Substitutions in a nanobody against a Streptomyces MafI family immunity protein

The starting design was a 113-residue nanobody modelled against a mostly helical site on a MafI family immunity protein from Streptomyces. All structures and binding outcomes here were predicted by computation, and none was measured.

Target sequence, possibly one domain of the protein: MAALLGDSPLASEAVITDVRDLLSHGEEALAFDTMCSWIYEDALPLTRQFHARLVALASEMETPTSVQRLDELLGD

Starting nanobody: EVQLVESGGGVVQPGGSLRLSCVASRITYDLKYMAWYRQTPGNQRDWLATIYDDGFTYYADSVKGRFTVSRDNAKNTVYLQMNSLRPEDTALYYCRDERNNYWGQGTLVTVSS

Here is the predicted structure of the unmutated complex.
């Protein structure tokens, strides 16, 4: 999760800090959902490689709704 | 909606190879990206590889260099070529329509001497 945040397209320090804070308190699933929600809301473009990493982690955490519609941000 | 059926599982010796197939039917849309997972008893499903409709692939480190995912869009089929198999590759293997969260029923692979 932490490496994924470091490679993410998020640019807002406030958002990055909030996600990192959730991770530091053991709230990994909430941190992941928060990160994905902000990527979608800000319409940040995704590479296929990063998108595949998100989907794989969502499956591991059993949170597929967190990555729902993120494929819309791929630069086909 | 879509129906996914895996096949090609079986018993193989260490160092052997298998090719799994996942046939998608009832398709009303393009399969944008498909993935392979595996599951051992008592554990969560582990992601192995993803393939996108343009042929882009991404692999988990544990299988990179040994497994190859491919697809035949004309047949709505995704393949997993597994080489240099090891006993730890023993698992139930699933394909998944990642965009729509549909799973196949799985095909069992056993690597045993």

Numbering runs sequentially along each chain and follows no antibody scheme. The nanobody's CDR2 lay across target residues R48 to R53, with D54 forming a salt bridge to target R48. CDR1 and CDR3 reached target V55 and D71, while framework residues Y37 and W47 rested on target S59 and A56, respectively. Each design below was made from, and compared with, the parent sequence, meaning the best one so far. All substitutions are in the nanobody.

With N100D in CDR3, predicted binding was unchanged. Neither the asparagine nor the aspartate made steady contact with the target, so the added negative charge had no obvious partner.

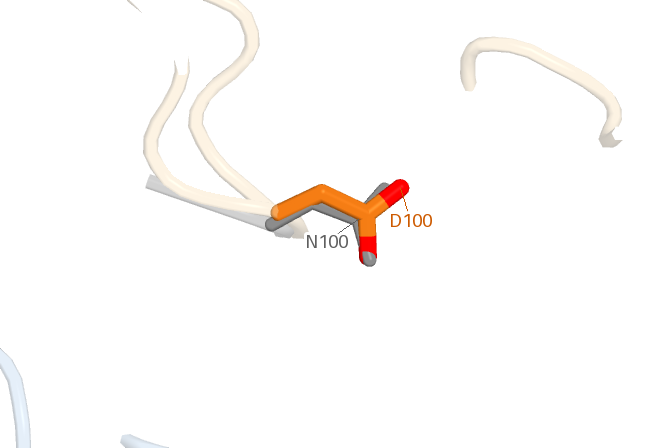
N100D, with no target residue near enough to draw; close-ups show old side chains in gray, new ones in orange and target residues in blue. In every panel, a dashed line is a polar contact in that particular model; the text counts only contacts that most of the models share.

Y33N+Y52K ranked worse. In CDR1, Y33 had packed against target H51, V55 and D71. In CDR2, Y52 had packed against target R48, A52 and L74 and made hydrogen bonds to target H51 and the backbone of target A52. Without these rings the model could not place the nanobody confidently, so the new contacts were unknown.

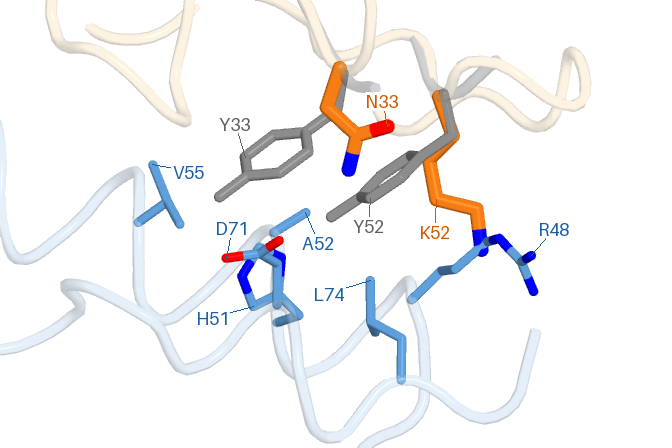
Y33N+Y52K laid onto the parent's pose, with target R48, H51, A52, V55, D71 and L74.

Y33Q+E98F left predicted binding about the same. Q33 hydrogen-bonded to target D71 and packed on target L74, while F98 in CDR3 lay against target V55 as the glutamate had. In the framework, Y37 lost target S59, but Q44 reached target E62, and W47 gained packing on target V55 and a backbone hydrogen bond to target S59. Gains and losses may have balanced.

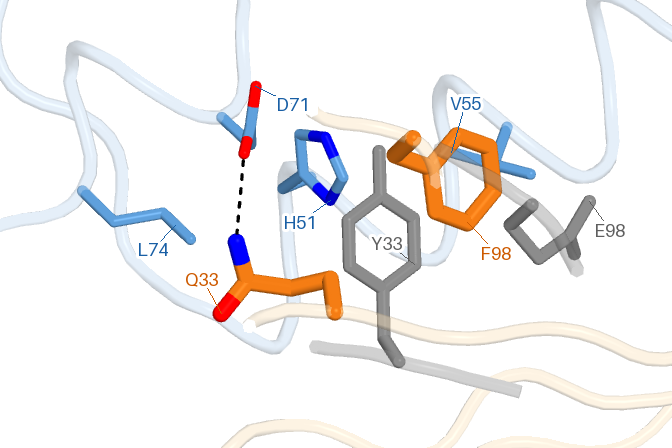
Y33Q+E98F with target H51, V55, D71 and L74.

The predicted effect of D30P+Y33F, both in CDR1, was neutral. Position 30 had no lasting target contact before or after. Phenylalanine, which is tyrosine without the hydroxyl, still packed on target H51 and D71 but no longer on V55.

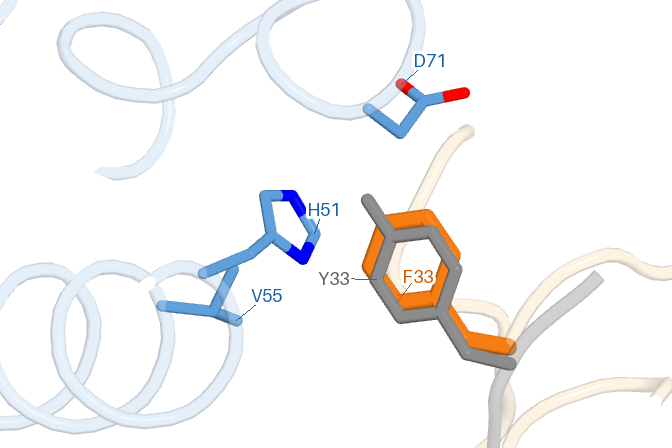
Y33F with target H51, V55 and D71.

Y52Q on its own reduced predicted binding, and no reliable pose emerged. Glutamine can form hydrogen bonds, but it probably could not replace a broad, rigid ring that also packed between target R48 and L74.

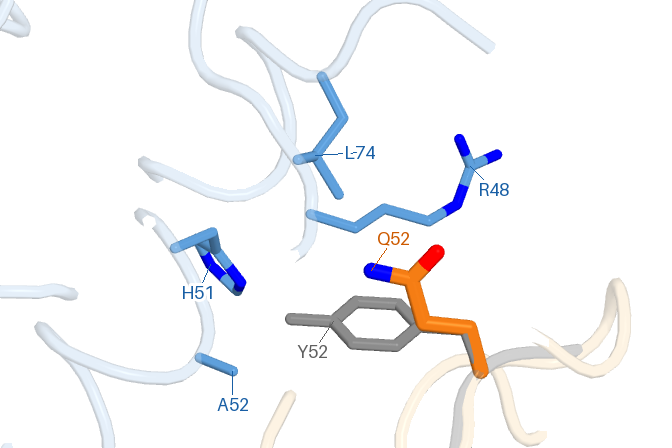
Y52Q laid onto the parent's pose, with target R48, H51, A52 and L74.

Y33K+Y52G was computed to be unfavorable, and its placement was uncertain. Glycine left no side chain to reach target H51. Lysine could in principle pair with target D71, but nothing showed that it did.

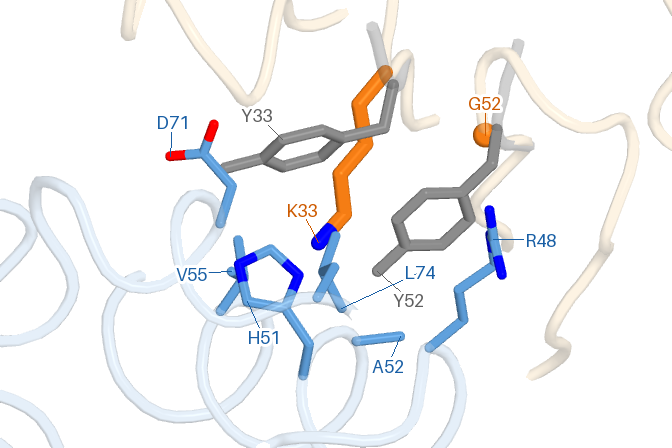
Y33K+Y52G laid onto the parent's pose, with target R48, H51, A52, V55, D71 and L74.

For Y52H+R99S the predicted effect was negative, with no dependable pose. Histidine offers a ring but has less reach than tyrosine, and serine in CDR3 could not keep the salt bridge from R99 to target D71. Either loss could have mattered.

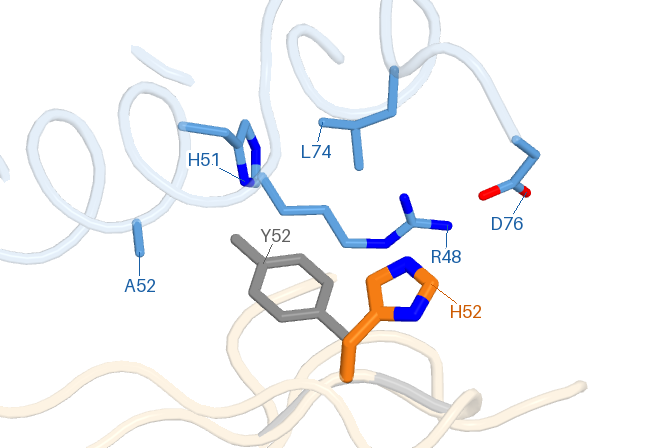
Y52H laid onto the parent's pose, with target R48, H51, A52, L74 and D76.

Y52N+R96Y ranked below the parent sequence and could not be docked with confidence. R96 in CDR3 had only grazed target S59 and P64, so the short asparagine replacing the well-connected Y52 was the likelier cause, though the pair could not establish that.

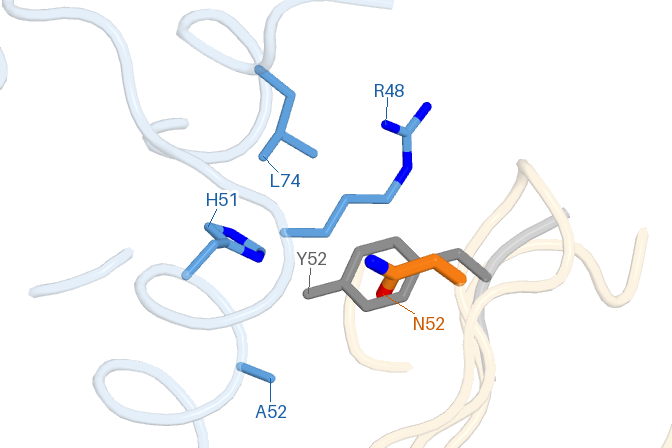
Y52N laid onto the parent's pose, with target R48, H51, A52 and L74.

Predicted binding fell with Y33N+R96I, and the pose was unresolved even with Y52 present. The design gave up the ring beside target H51 and V55 along with the arginine near target S59, and their contributions could not be separated.

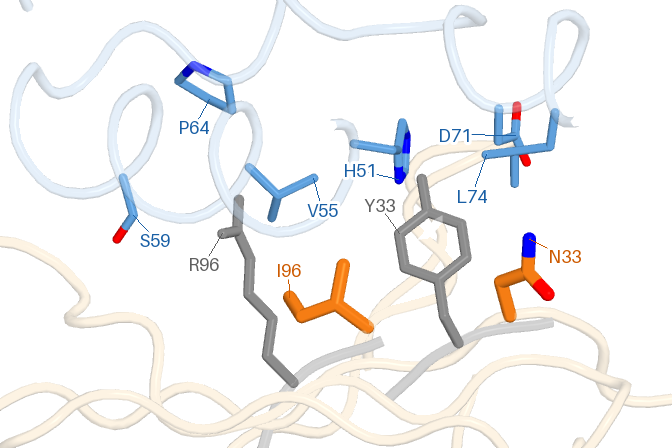
Y33N+R96I with target H51, V55, S59, P64, D71 and L74.

T50P+F56L, both in CDR2, had a negative predicted effect and yielded no trustworthy pose. T50 had made no steady target contact, but proline can distort a beta strand. F56 had packed on target R48 and Q49, whose long side chains may suit a flat ring better than leucine.

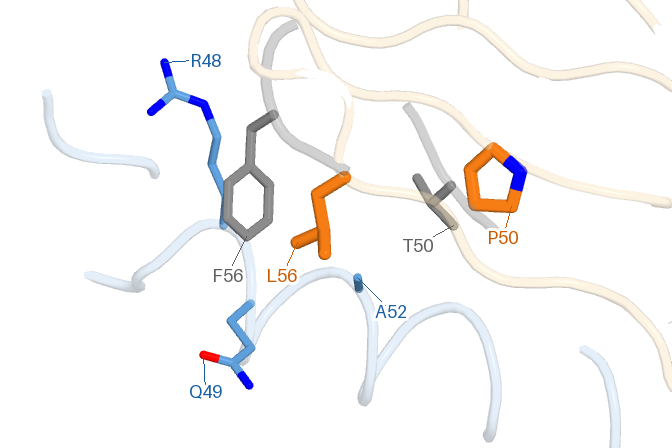
T50P+F56L with target R48, Q49 and A52.

With E98P+R99K in CDR3, predicted binding was improved. P98 kept the packing on target V55. K99 retained the packing and salt bridge with target D71, and added packing on target Q68 and a hydrogen bond to its backbone. The nanobody's K32 also came near the like-charged target R48. Proline may have stiffened the loop while lysine fitted more closely, but neither was tested alone. This became the parent sequence.

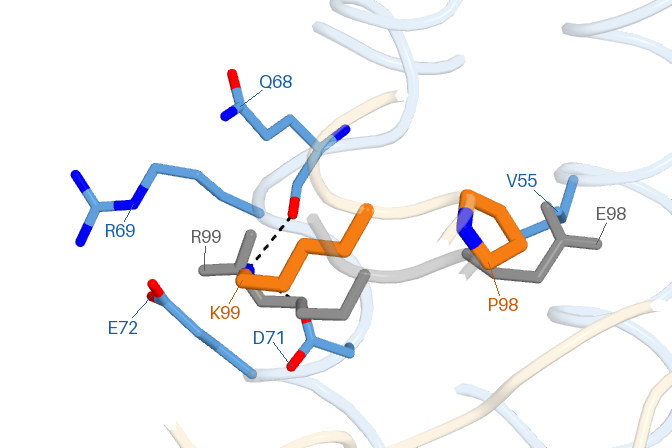
E98P+R99K with target V55, Q68, R69, D71 and E72.

T28I+P98D ranked worse. Position 28 in CDR1 stayed clear of the target. D98 still touched target V55, but K99 lost its hydrogen bond to the target Q68 backbone, and K32 moved away from target R48. A loop loosened by losing proline would fit this result.

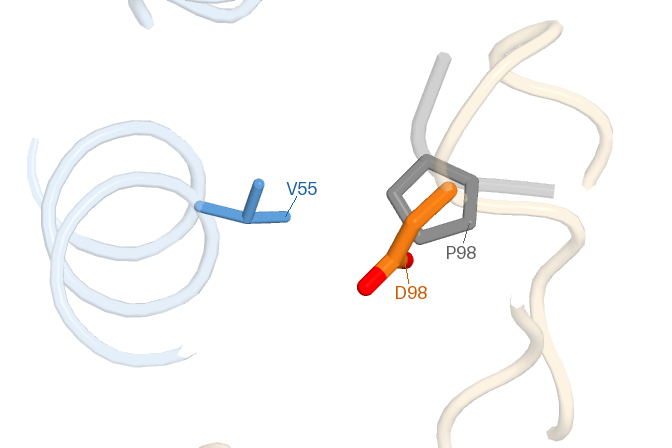
P98D with target V55.

Y33F, this time alone, was computed to be unfavorable. The ring still packed on target H51, V55 and D71, yet K99 lost its bond to the target Q68 backbone and K32 left target R48. Since Y33F had been tolerated alongside D30P in the earlier parent, the value of the hydroxyl seemed to depend on the surrounding sequence.

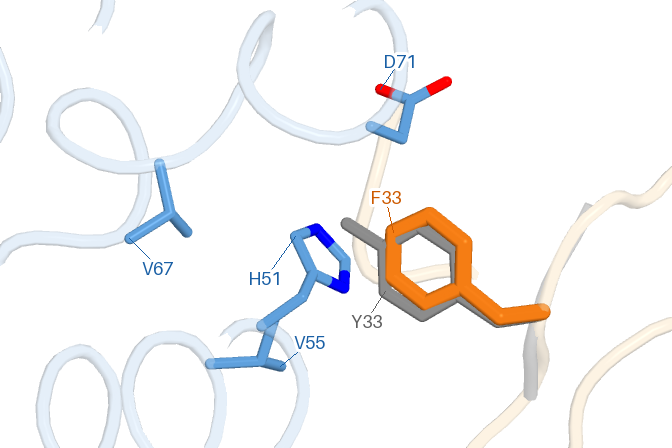
Y33F with target H51, V55, V67 and D71.

The predicted effect of T50I in CDR2 was positive. Where threonine had made no steady contact, isoleucine packed against target A52 and V55. It keeps threonine's branched shape but is larger and nonpolar, so it probably filled a gap over these hydrophobic residues. The substitution was carried forward.

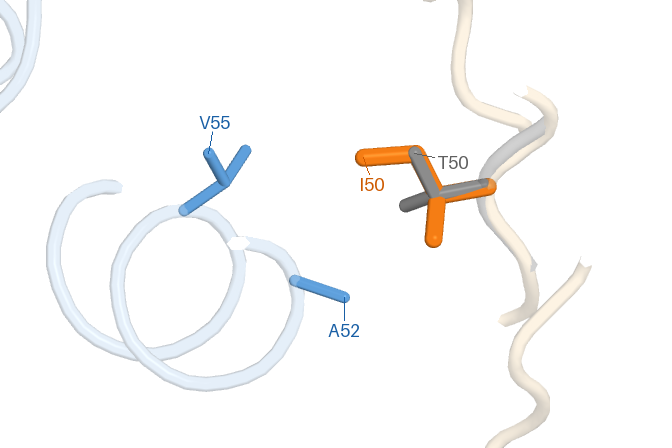
T50I with target A52 and V55.

D30P+Y58E ranked better and became the parent sequence. P30 remained out of contact. In CDR2, Y58 had packed on target Q49, A52 and R53, whereas E58 touched only target A52. Glutamate might suit the positive charge of target R53, but no salt bridge appeared, and the contacts did not explain the gain.

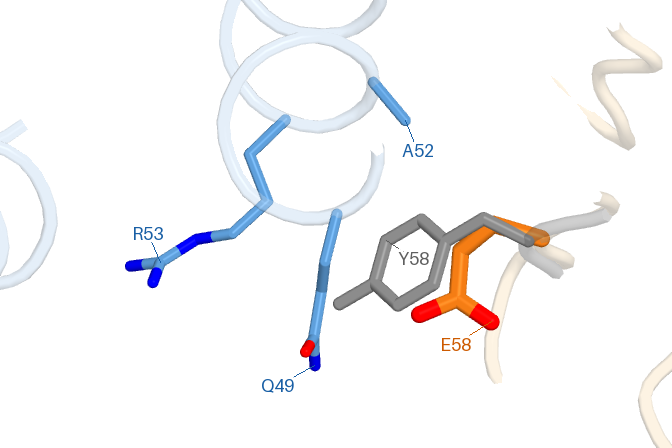
Y58E with target Q49, A52 and R53.

Y52L sharply reduced predicted binding and left no credible pose. Leucine is hydrophobic, but it lacks the flat ring and cannot hydrogen-bond to target H51 or the target A52 backbone. Together with Y52Q, this suggested that neither polarity nor hydrophobicity alone was enough here.

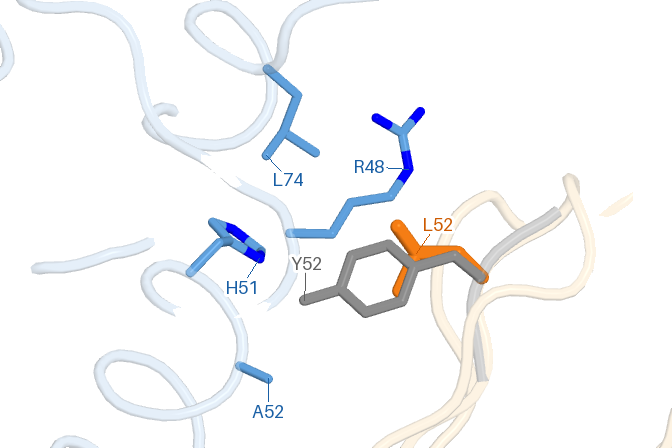
Y52L laid onto the parent's pose, with target R48, H51, A52 and L74.

K32S+P98D ranked far worse. Serine in CDR1 removed the like-charge pairing with target R48 but only brushed target D71, and D98 scarcely reached target V55. I50 lost target A52, and Y37 and R96 lost hydrogen bonds that the parent made to target S59. Any relief of repulsion was apparently outweighed by a looser interface.

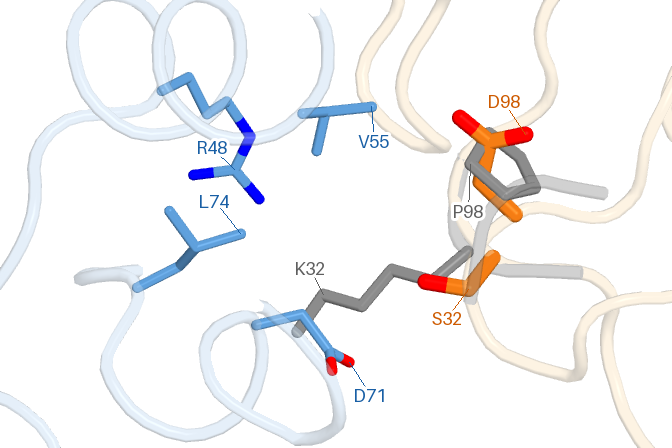
K32S+P98D with target R48, V55, D71 and L74.

The predicted effect of Y52P+K99R was strongly negative, and the nanobody had no well-defined position. Proline removed the tyrosine's ring and hydroxyl and constrained the CDR2 backbone. Arginine at 99 had paired with target D71 in the starting design, which made Y52P the more plausible cause.

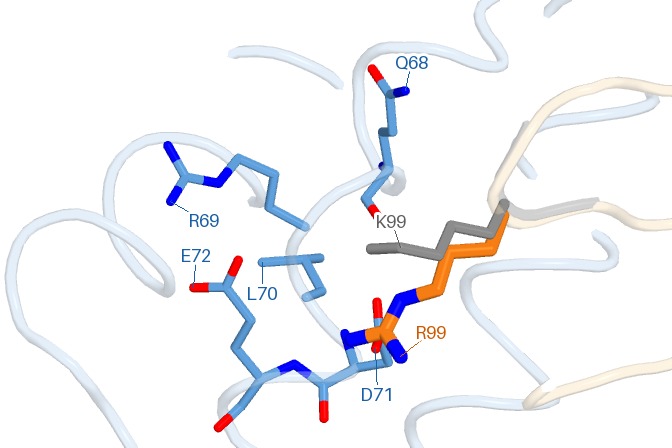
K99R laid onto the parent's pose, with target Q68, R69, L70, D71 and E72.

I50Y+R96L was computed to be highly unfavorable. Y50 packed on target V55 and A56 instead of A52 and V55, and L96 could not keep arginine's hydrogen bond to target S59. The nanobody's D53 gained a salt bridge to target R48, but Y37, W47 and P98 lost their packing on target S59, A56 and V55, respectively. The bulky tyrosine may have pushed the surfaces apart, although R96L could also have contributed.

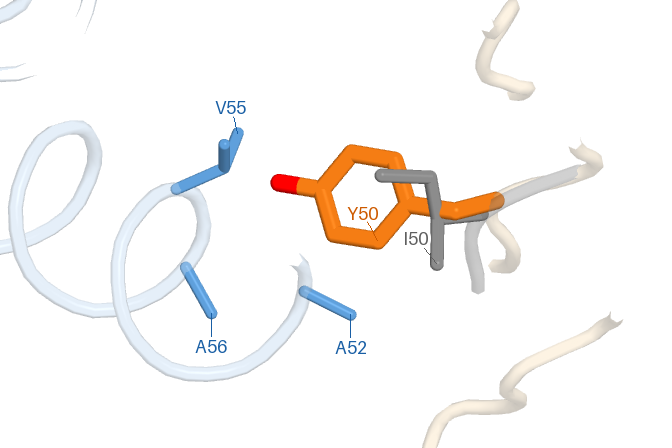
I50Y with target A52, V55 and A56.

The best design overall carried D30P+T50I+Y58E+E98P+R99K. Its predicted binding was far better than that of the start, and its interface was modelled with moderate confidence.

Final nanobody: EVQLVESGGGVVQPGGSLRLSCVASRITYPLKYMAWYRQTPGNQRDWLAIIYDDGFTEYADSVKGRFTVSRDNAKNTVYLQMNSLRPEDTALYYCRDPKNNYWGQGTLVTVSS

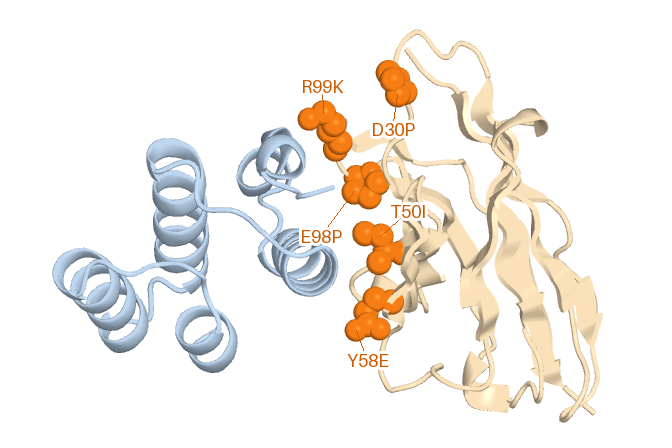
The final complex, with the target in pale blue, the nanobody in pale orange and side chains that differ from the start as orange spheres.

For this target, the predictions favored tyrosine at nanobody position 52, combining ring packing with hydrogen bonds around target H51 and A52. They favored a medium-sized hydrophobic side chain, isoleucine, at 50 over target A52 and V55, and the pairing of P98 with K99, which set a positive charge against target D71 and a hydrogen bond donor by the Q68 backbone. Tyrosine was the safest choice at 33, and the ring at 58 was dispensable in the presence of P30. The best design also kept D54 and F56 against target R48, and Y37 and R96 hydrogen-bonded to target S59, though none of these was tested alone. The predictions argued against replacing Y52 and, less directly because they came in pairs, against aspartate at 98, proline or a bulky ring at 50, and giving up the arginine at 96.